# Editing a nanobody against a DUF2188 protein

The target is a DUF2188 domain-containing protein from the Terrabacteria group, possibly just one domain of it.

Target sequence: MAPSFEVWQSPGGKRWAGEDQEEAMLVARRSRRAGTVTELAEVFNPSGELRLRRLAHFDDRVRADRPL

Starting nanobody: DVQLVESGGGLVQAGGSLRLSCAASGFTVGDNNMYWGRQAPGKGREWVSGIIAKSGKTYYASSVKGRFTISRDNAKNTLYLQMNNLKPEDTALYYCATVQRGPNGYGPPSLYWGQGTQVTVSS

Here is the predicted structure of the unmutated complex.
């Protein structure tokens, strides 16, 4: 099965879900906002067992607390 | 609250058919990648089928391809698994899954599973 991808943001919720990793990464980068955490997750099944792993993690909360 | 409730399992003879349902609440099925998995006695959890959020594109494990069909009814917010030509090796607890936030609505996303519905295929 082809892997699937999710882009999540806290606060905010799910920004995107789909099957294309390059599109998922683009969405994750574009979704970044001061005061948020943006994450790209992959659902994959390397031995037939469904698993989730984080491919990217953008923690913009620290930058929100300082003048840019 | 996110909730996934599976139903439609039971006892069926080999060659038979069953349709499983997964009633979802707290999120929109059509906006989420959705999965069916199963766990047979003495084995690990196995992915069975998936359907991609908006596009509705479907994928199957090789062991079930051509026999099982995943579908959804977005108006009823329900995921389905039509299982045809069932075999004894299909005997398992079947559960649906999706990715959601961690407990209490915070933290990293994780796989969220229903409680499952038992399918038993007799020879």
């Amino acid at each position: 099965m082809a892997p699937s991808f999710e882009v999540w943001q806290s606060p905010g919720g799910k920004r995107w879900a789909g099957e294309d990793q390059e599109e998922a990464m683009l969405v994750a980068r574009r979704s970044r906002r001061a005061g948020t955490v943006t994450e790209l997750a992959e659902v994959f099944n390397p031995s037939g067992e469904l698993r989730l792993r984080r491919l990217a993690h953008f923690d913009d909360r620290v930058r929100a607390d300082r003048p840019l | 609250d996110v909730q996934l409730v599976e139903s439609g399992g039971g006892l069926v003879q080999a060659g038979g058919s069953l349709r499983l349902s997964c009633a979802a609440s707290g999120f929109t099925v059509g906006d989420n990648n959705m999965y069916w998995g199963r766990q047979a006695p003495g084995k690990g959890r196995e992915w069975v089928s998936g359907i991609i959020a908006k596009s509705g594109k479907t994928y199957y494990a090789s062991s079930v391809k051509g026999r099982f069909t995943i579908s959804r009814d977005n108006a009823k917010n329900t995921l389905y698994l039509q299982m045809n030509n069932l075999k004894p090796e299909d005997t398992a607890l079947y559960y649906c899954a999706t990715v959601q936030r961690g407990p209490n609505g915070y933290g990293p996303p994780s796989l969220y599973w229903g409680q499952g519905t038992q399918v038993t295929v007799s020879s």

The site spans strands and loops. The target's strands carry polar S4, acidic E6, basic K14 and hydrophobic W8, V43 and L52, while its loops supply E19 and L50. Numbering is sequential along each chain and follows no antibody scheme.

Each variant is made from the running best, initially the starting nanobody. All structures and binding outcomes here are computed rather than measured, so they may be mistaken.

## N to E at position 32, L to M at position 111

Would you expect these edits to destabilise the complex?

Result: Yes, the complex is predicted to be far less stable.

Beforehand, binder N32 in CDR1 hydrogen-bonds to target K14, and binder L111 in CDR3 rests against target L50, R51 and L52. The variant cannot be placed reliably, and neither edit can be blamed alone.

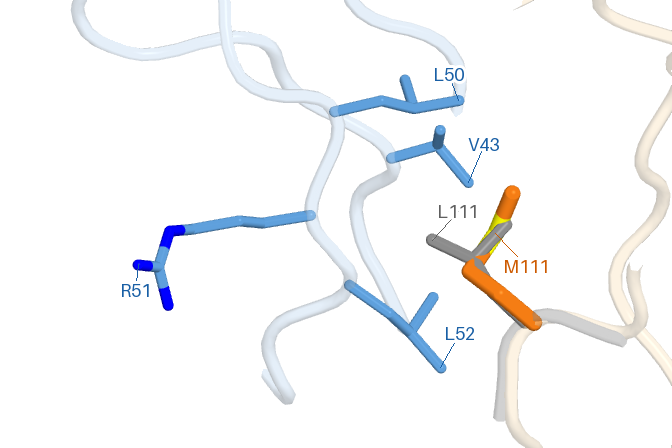
L to M at position 111, with the old side chain gray, the new one orange, and target V43, L50, R51 and L52 blue. Here and below, any dashes link polar atoms that lie close in one sampled model; the text follows the consensus of the predictions, so the two can differ.

## V to E at position 99

Would dropping this edit mean missing a better binder?

Result: No, predicted binding declines sharply.

Binder V99 in CDR3 lies against target E6, W8 and L52. Glutamate yields no dependable arrangement, plausibly because it puts a negative charge beside both hydrophobic side chains and another acid.

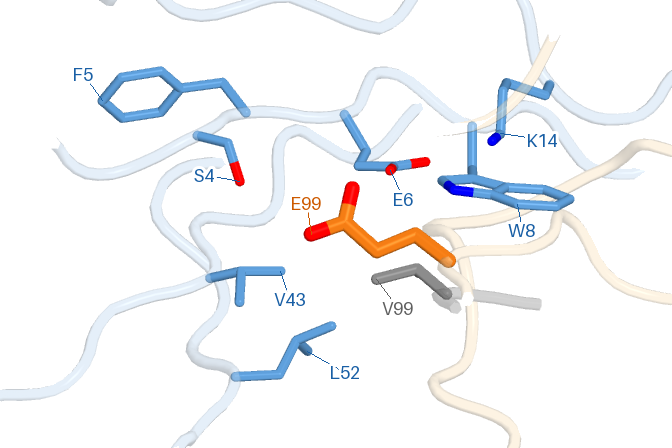
V to E at position 99, laid onto the earlier design's pose, with target E6, W8 and L52.

## N to Y at position 33

Does this variant outperform the running best at binding?

Result: No, it is predicted to underperform badly.

Binder N33 in CDR1 only grazes target S4, F5, E6, K14, A17 and G18. With tyrosine, no convincing complex emerges, suggesting there is too little room for a ring.

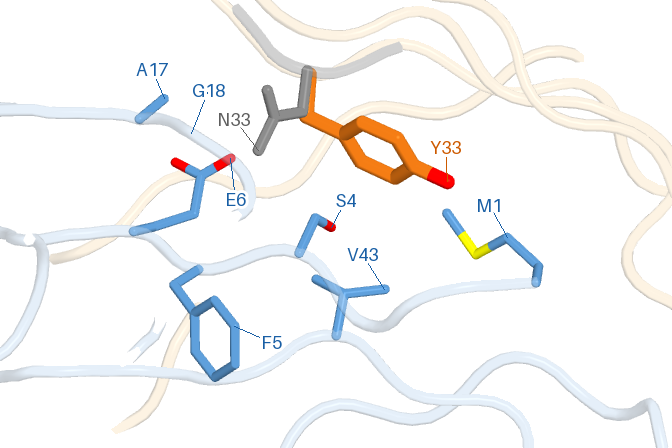
N to Y at position 33, superimposed on the earlier pose, with target S4, F5, E6, A17 and G18.

## Y to D at position 59, L to W at position 111

Would you expect these edits to help the binder engage the target?

Result: No, they are expected to hinder it severely.

Binder Y59 in CDR2 touches target A2 and hydrogen-bonds to target E19, which aspartate might repel. Tryptophan might crowd target L50, R51 and L52, where leucine fits. The variant's placement is uncertain, and either edit could be responsible.

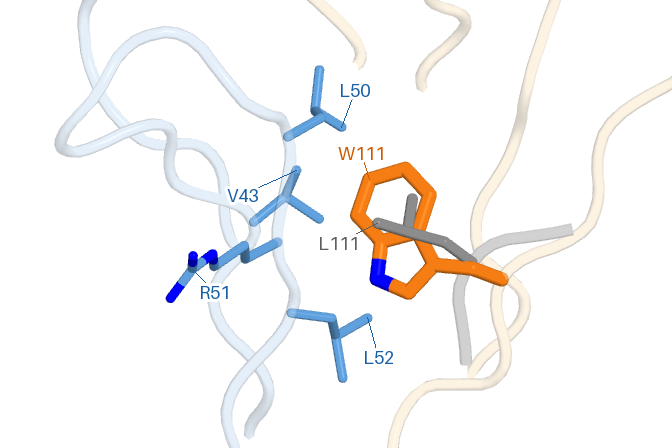
L to W at position 111, laid onto the earlier pose, with target V43, L50, R51 and L52.

## V to I at position 99, R to G at position 101

Is this pair likely to destabilise the complex?

Result: Yes, modelled stability falls.

Isoleucine keeps valine's partners and adds target V43. Glycine, also in CDR3, merely brushes target W8, whereas arginine presses on it and hydrogen-bonds to target S10 and the Q9 backbone. That loss may dominate despite new contacts from binder D31, Y106 and G107, though the edits are not tested separately.

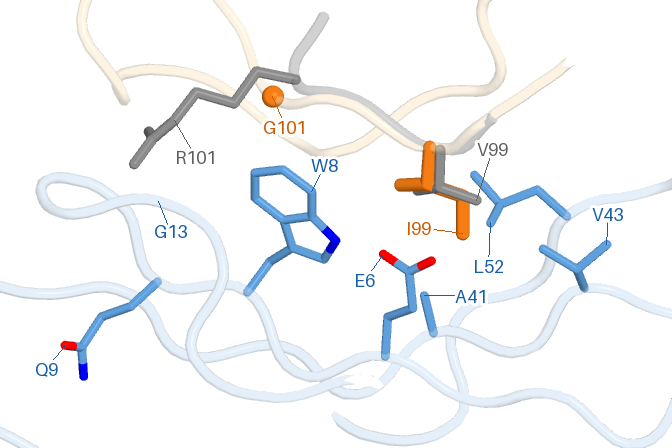
V to I at position 99 and R to G at position 101, with target E6, W8, Q9, V43 and L52.

## N to R at position 33

If you set this edit aside, would you miss a better binder?

Result: No, computed binding is far poorer.

Asparagine's light contacts around target F5, E6 and G18 give way to a complex with no trustworthy geometry. Arginine could in principle pair with target E6, but its bulk, like tyrosine's, probably matters more.

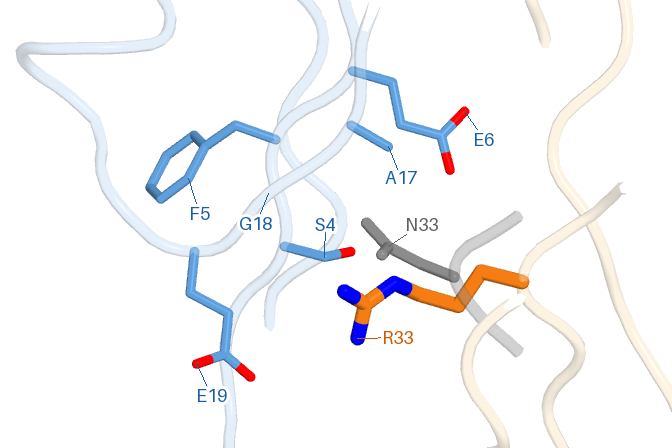
N to R at position 33, with target F5, E6, G18 and E19.

## Y to H at position 59

Does this variant bind better than the running best?

Result: Yes, it is predicted to, and it becomes the running best.

Histidine retains the hydrogen bond to target E19 and gives up tyrosine's contact with target A2. A smaller polar ring may suit the acidic neighbour, but the contacts alone do not explain the gain.

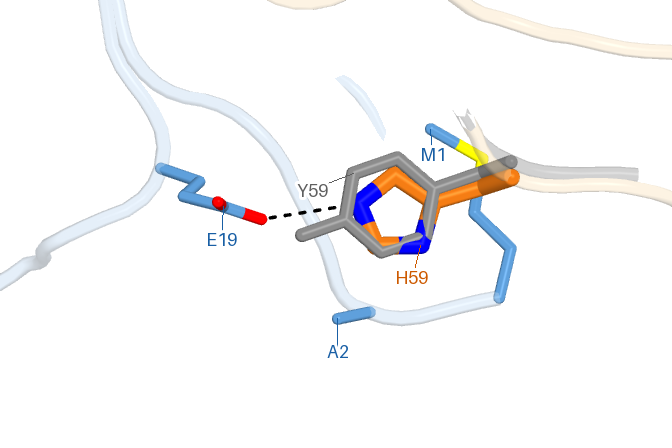
Y to H at position 59, with target M1, A2 and E19.

## P to A at position 109

Should this edit help the binder engage the target?

Result: No, predicted engagement seems unaffected, so proline stays.

Both residues lean on target W8 from CDR3, suggesting that either small nonpolar side chain will serve. Nearby, binder R101 trades packing against target S10 for a hydrogen bond to it.

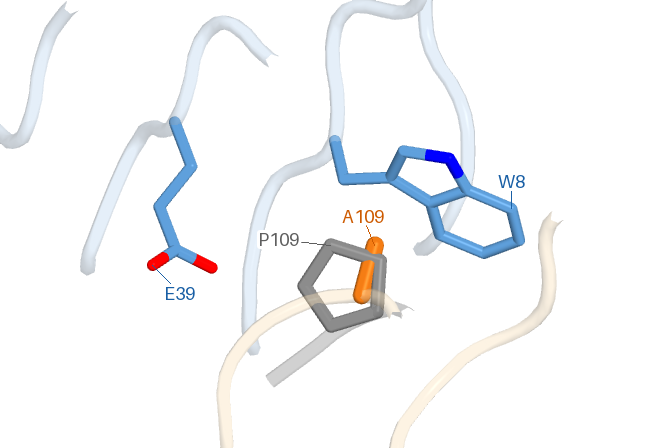
P to A at position 109, with target W8 and E39.

## K to R at position 57, L to I at position 111

Would you expect these edits to destabilise the complex?

Result: No, they are predicted to stabilise it, and both are carried forward.

Arginine in CDR2 preserves lysine's packing and salt bridge with target E19. Isoleucine preserves leucine's contacts with target L50, R51 and L52. Binder V99 gains a backbone hydrogen bond to target K14, but this variant cannot show which edit helps.

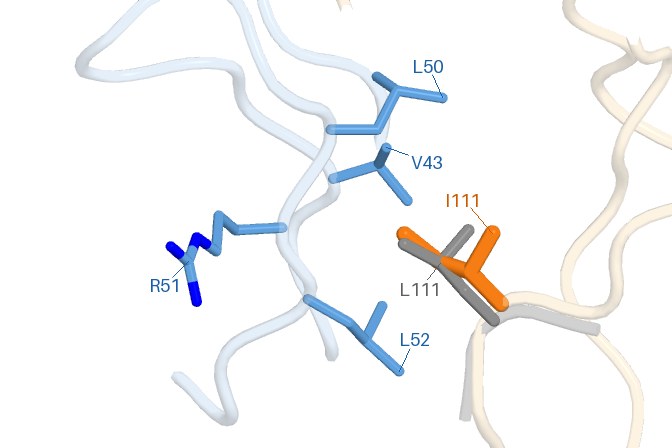
L to I at position 111, with target V43, L50, R51 and L52.

## A to W at position 53

Would leaving this edit out mean missing a better binder?

Result: No, modelled binding drops steeply.

Binder A53 in CDR2 touches target A17, and tryptophan reaches target R15 and W16 as well. However, binder N33 loses a hydrogen bond it now makes to the target's F5 backbone, and binder V99 loses its bond to target K14. The large ring may push neighbouring loops out of position.

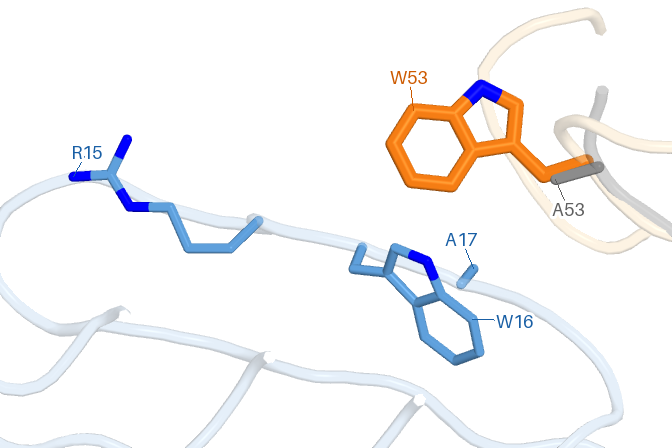
A to W at position 53, with target R15, W16 and A17.

## Y to Q at position 35

Does this variant outperform the running best?

Result: No, its predicted binding is far weaker.

Binder Y35 in CDR1 nestles against target M1, V43 and L50 while hydrogen-bonding to target S4. The variant has no reliable placement. Glutamine can form hydrogen bonds, so the missing aromatic surface is the likelier cause.

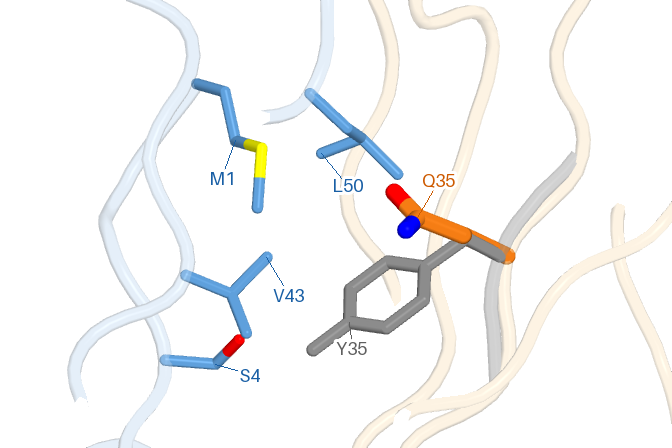
Y to Q at position 35, superimposed on the earlier pose, with target M1, S4, V43 and L50.

## I to Y at position 111

Would you expect this edit to help engagement?

Result: No, it is predicted to hinder engagement greatly.

Isoleucine fits against target L50, R51 and L52, whereas tyrosine leaves the complex poorly defined. This patch seems to disfavor large rings, consistent with the earlier variant carrying tryptophan here.

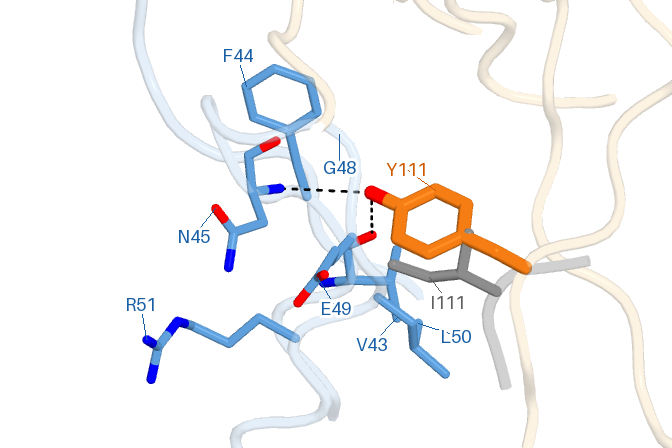
I to Y at position 111, with target V43, N45, L50 and R51.

## N to S at position 32

Is this edit likely to destabilise the complex?

Result: No, computed stability rises, and serine joins the running best.

Serine keeps asparagine's hydrogen bond to target K14. Binder D31 gains a backbone hydrogen bond to that lysine as binder V99 loses one. The shorter side chain may let CDR1 settle more comfortably around it.

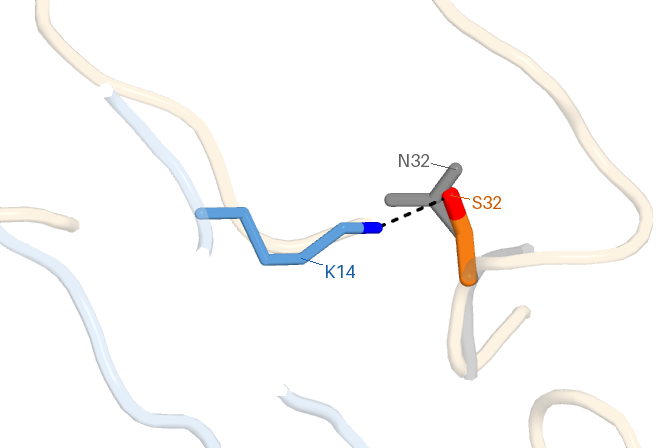
N to S at position 32, with target K14.

## S to P at position 32

Would skipping this edit mean missing a better binder?

Result: No, predicted binding declines greatly.

Proline touches target K14 but lacks serine's hydrogen bond, and neighbouring binder N33 loses its hydrogen bond to target E6. Besides removing a polar group, the rigid ring may distort the loop.

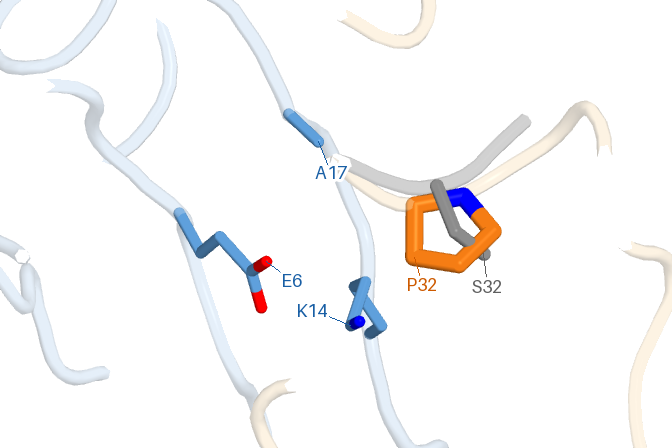
S to P at position 32, with target E6, K14 and A17.

## I to L at position 111

Does this variant outperform the running best at binding?

Result: No, they are predicted to perform alike, so isoleucine stays.

Leucine covers the same target L50, R51 and L52 and adds V43. The two isomers appear interchangeable, which suggests that the earlier paired gain owes more to binder R57, although position 32 has since changed.

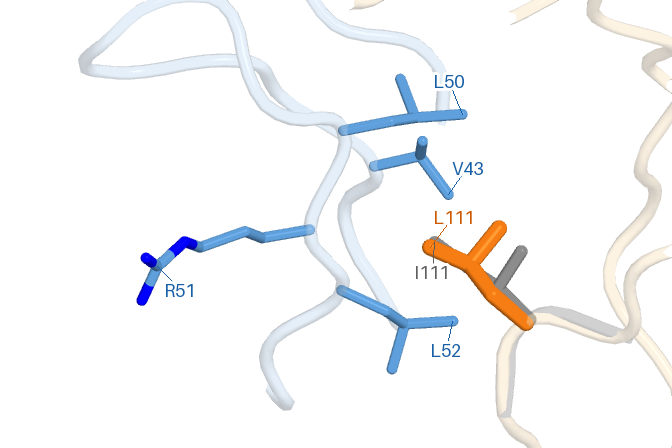
I to L at position 111, with target V43, L50, R51 and L52.

## I to Y at position 52, R to N at position 101

Should these edits help the binder engage the target?

Result: No, modelled engagement is about the same, and neither is kept.

Tyrosine in CDR2 retains isoleucine's contacts with target G18 and E19, adding target S4 and a hydrogen bond to the P3 backbone. Asparagine still meets target W8 but lacks arginine's bond to the Q9 backbone. Elsewhere, binder H59 and Y106 gain packing while binder N33 and H59 lose hydrogen bonds, so gains and losses may cancel.

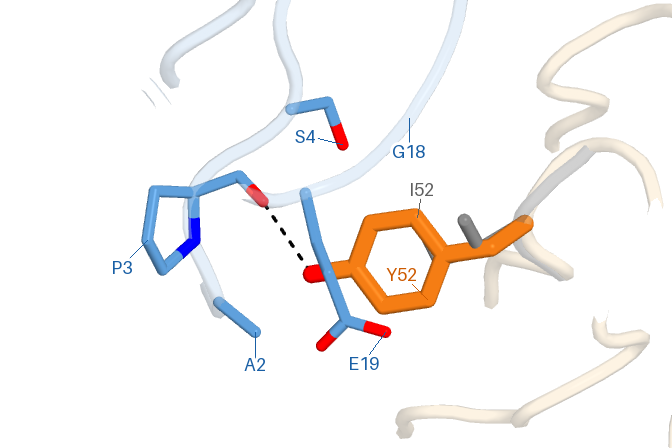
I to Y at position 52, with target P3, S4, G18 and E19.

## N to S at position 33

Would you expect this edit to destabilise the complex?

Result: Yes, the predicted destabilisation is large.

In the running best, binder N33 hydrogen-bonds to target E6 and the backbones of target F5 and G18. Serine only skims target E6, K14 and A17. Since larger residues also fare badly, this position seems to need asparagine's particular reach and amide group.

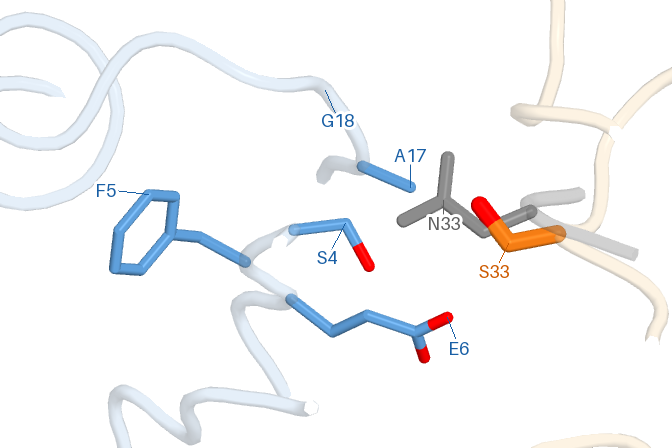
N to S at position 33, with target F5, E6, A17 and G18.

## The final design

The overall best carries N to S at position 32, K to R at position 57, Y to H at position 59 and L to I at position 111. It is predicted to bind far better than the start, with a confidently modelled interface.

Final sequence: DVQLVESGGGLVQAGGSLRLSCAASGFTVGDSNMYWGRQAPGKGREWVSGIIAKSGRTHYASSVKGRFTISRDNAKNTLYLQMNNLKPEDTALYYCATVQRGPNGYGPPSIYWGQGTQVTVSS

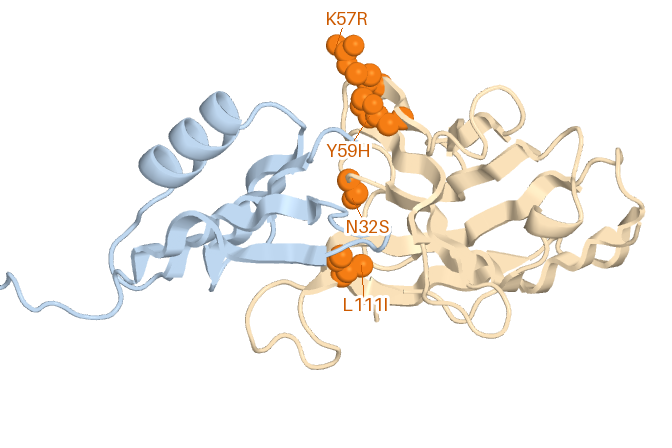
The whole final complex, with the target pale blue, the binder pale orange and side chains that differ from the start as orange spheres.

## What this target wants from a binder

The predictions favor closely fitted hydrophobic side chains over target W8, V43, L50 and L52. On the binder, that means aromatic Y35, nonpolar V99, proline or alanine at 109, and isoleucine or leucine at 111. Binder framework residues W47 and W113, both untested, also cover target L50, while binder R101 reaches target W8 and Q9.

Around that core, they favor well-matched polar groups: binder S32 for target K14, binder N33 for target E6 and the nearby backbone, and binder R57 and H59 for target E19.

They disfavor glutamate at binder position 99, glutamine at 35, proline at 32, large rings at 53 or 111, and every replacement tried at 33. Glutamate at 32, aspartate at 59, glycine at 101 and methionine at 111 are also suspect, though each appears only alongside another edit.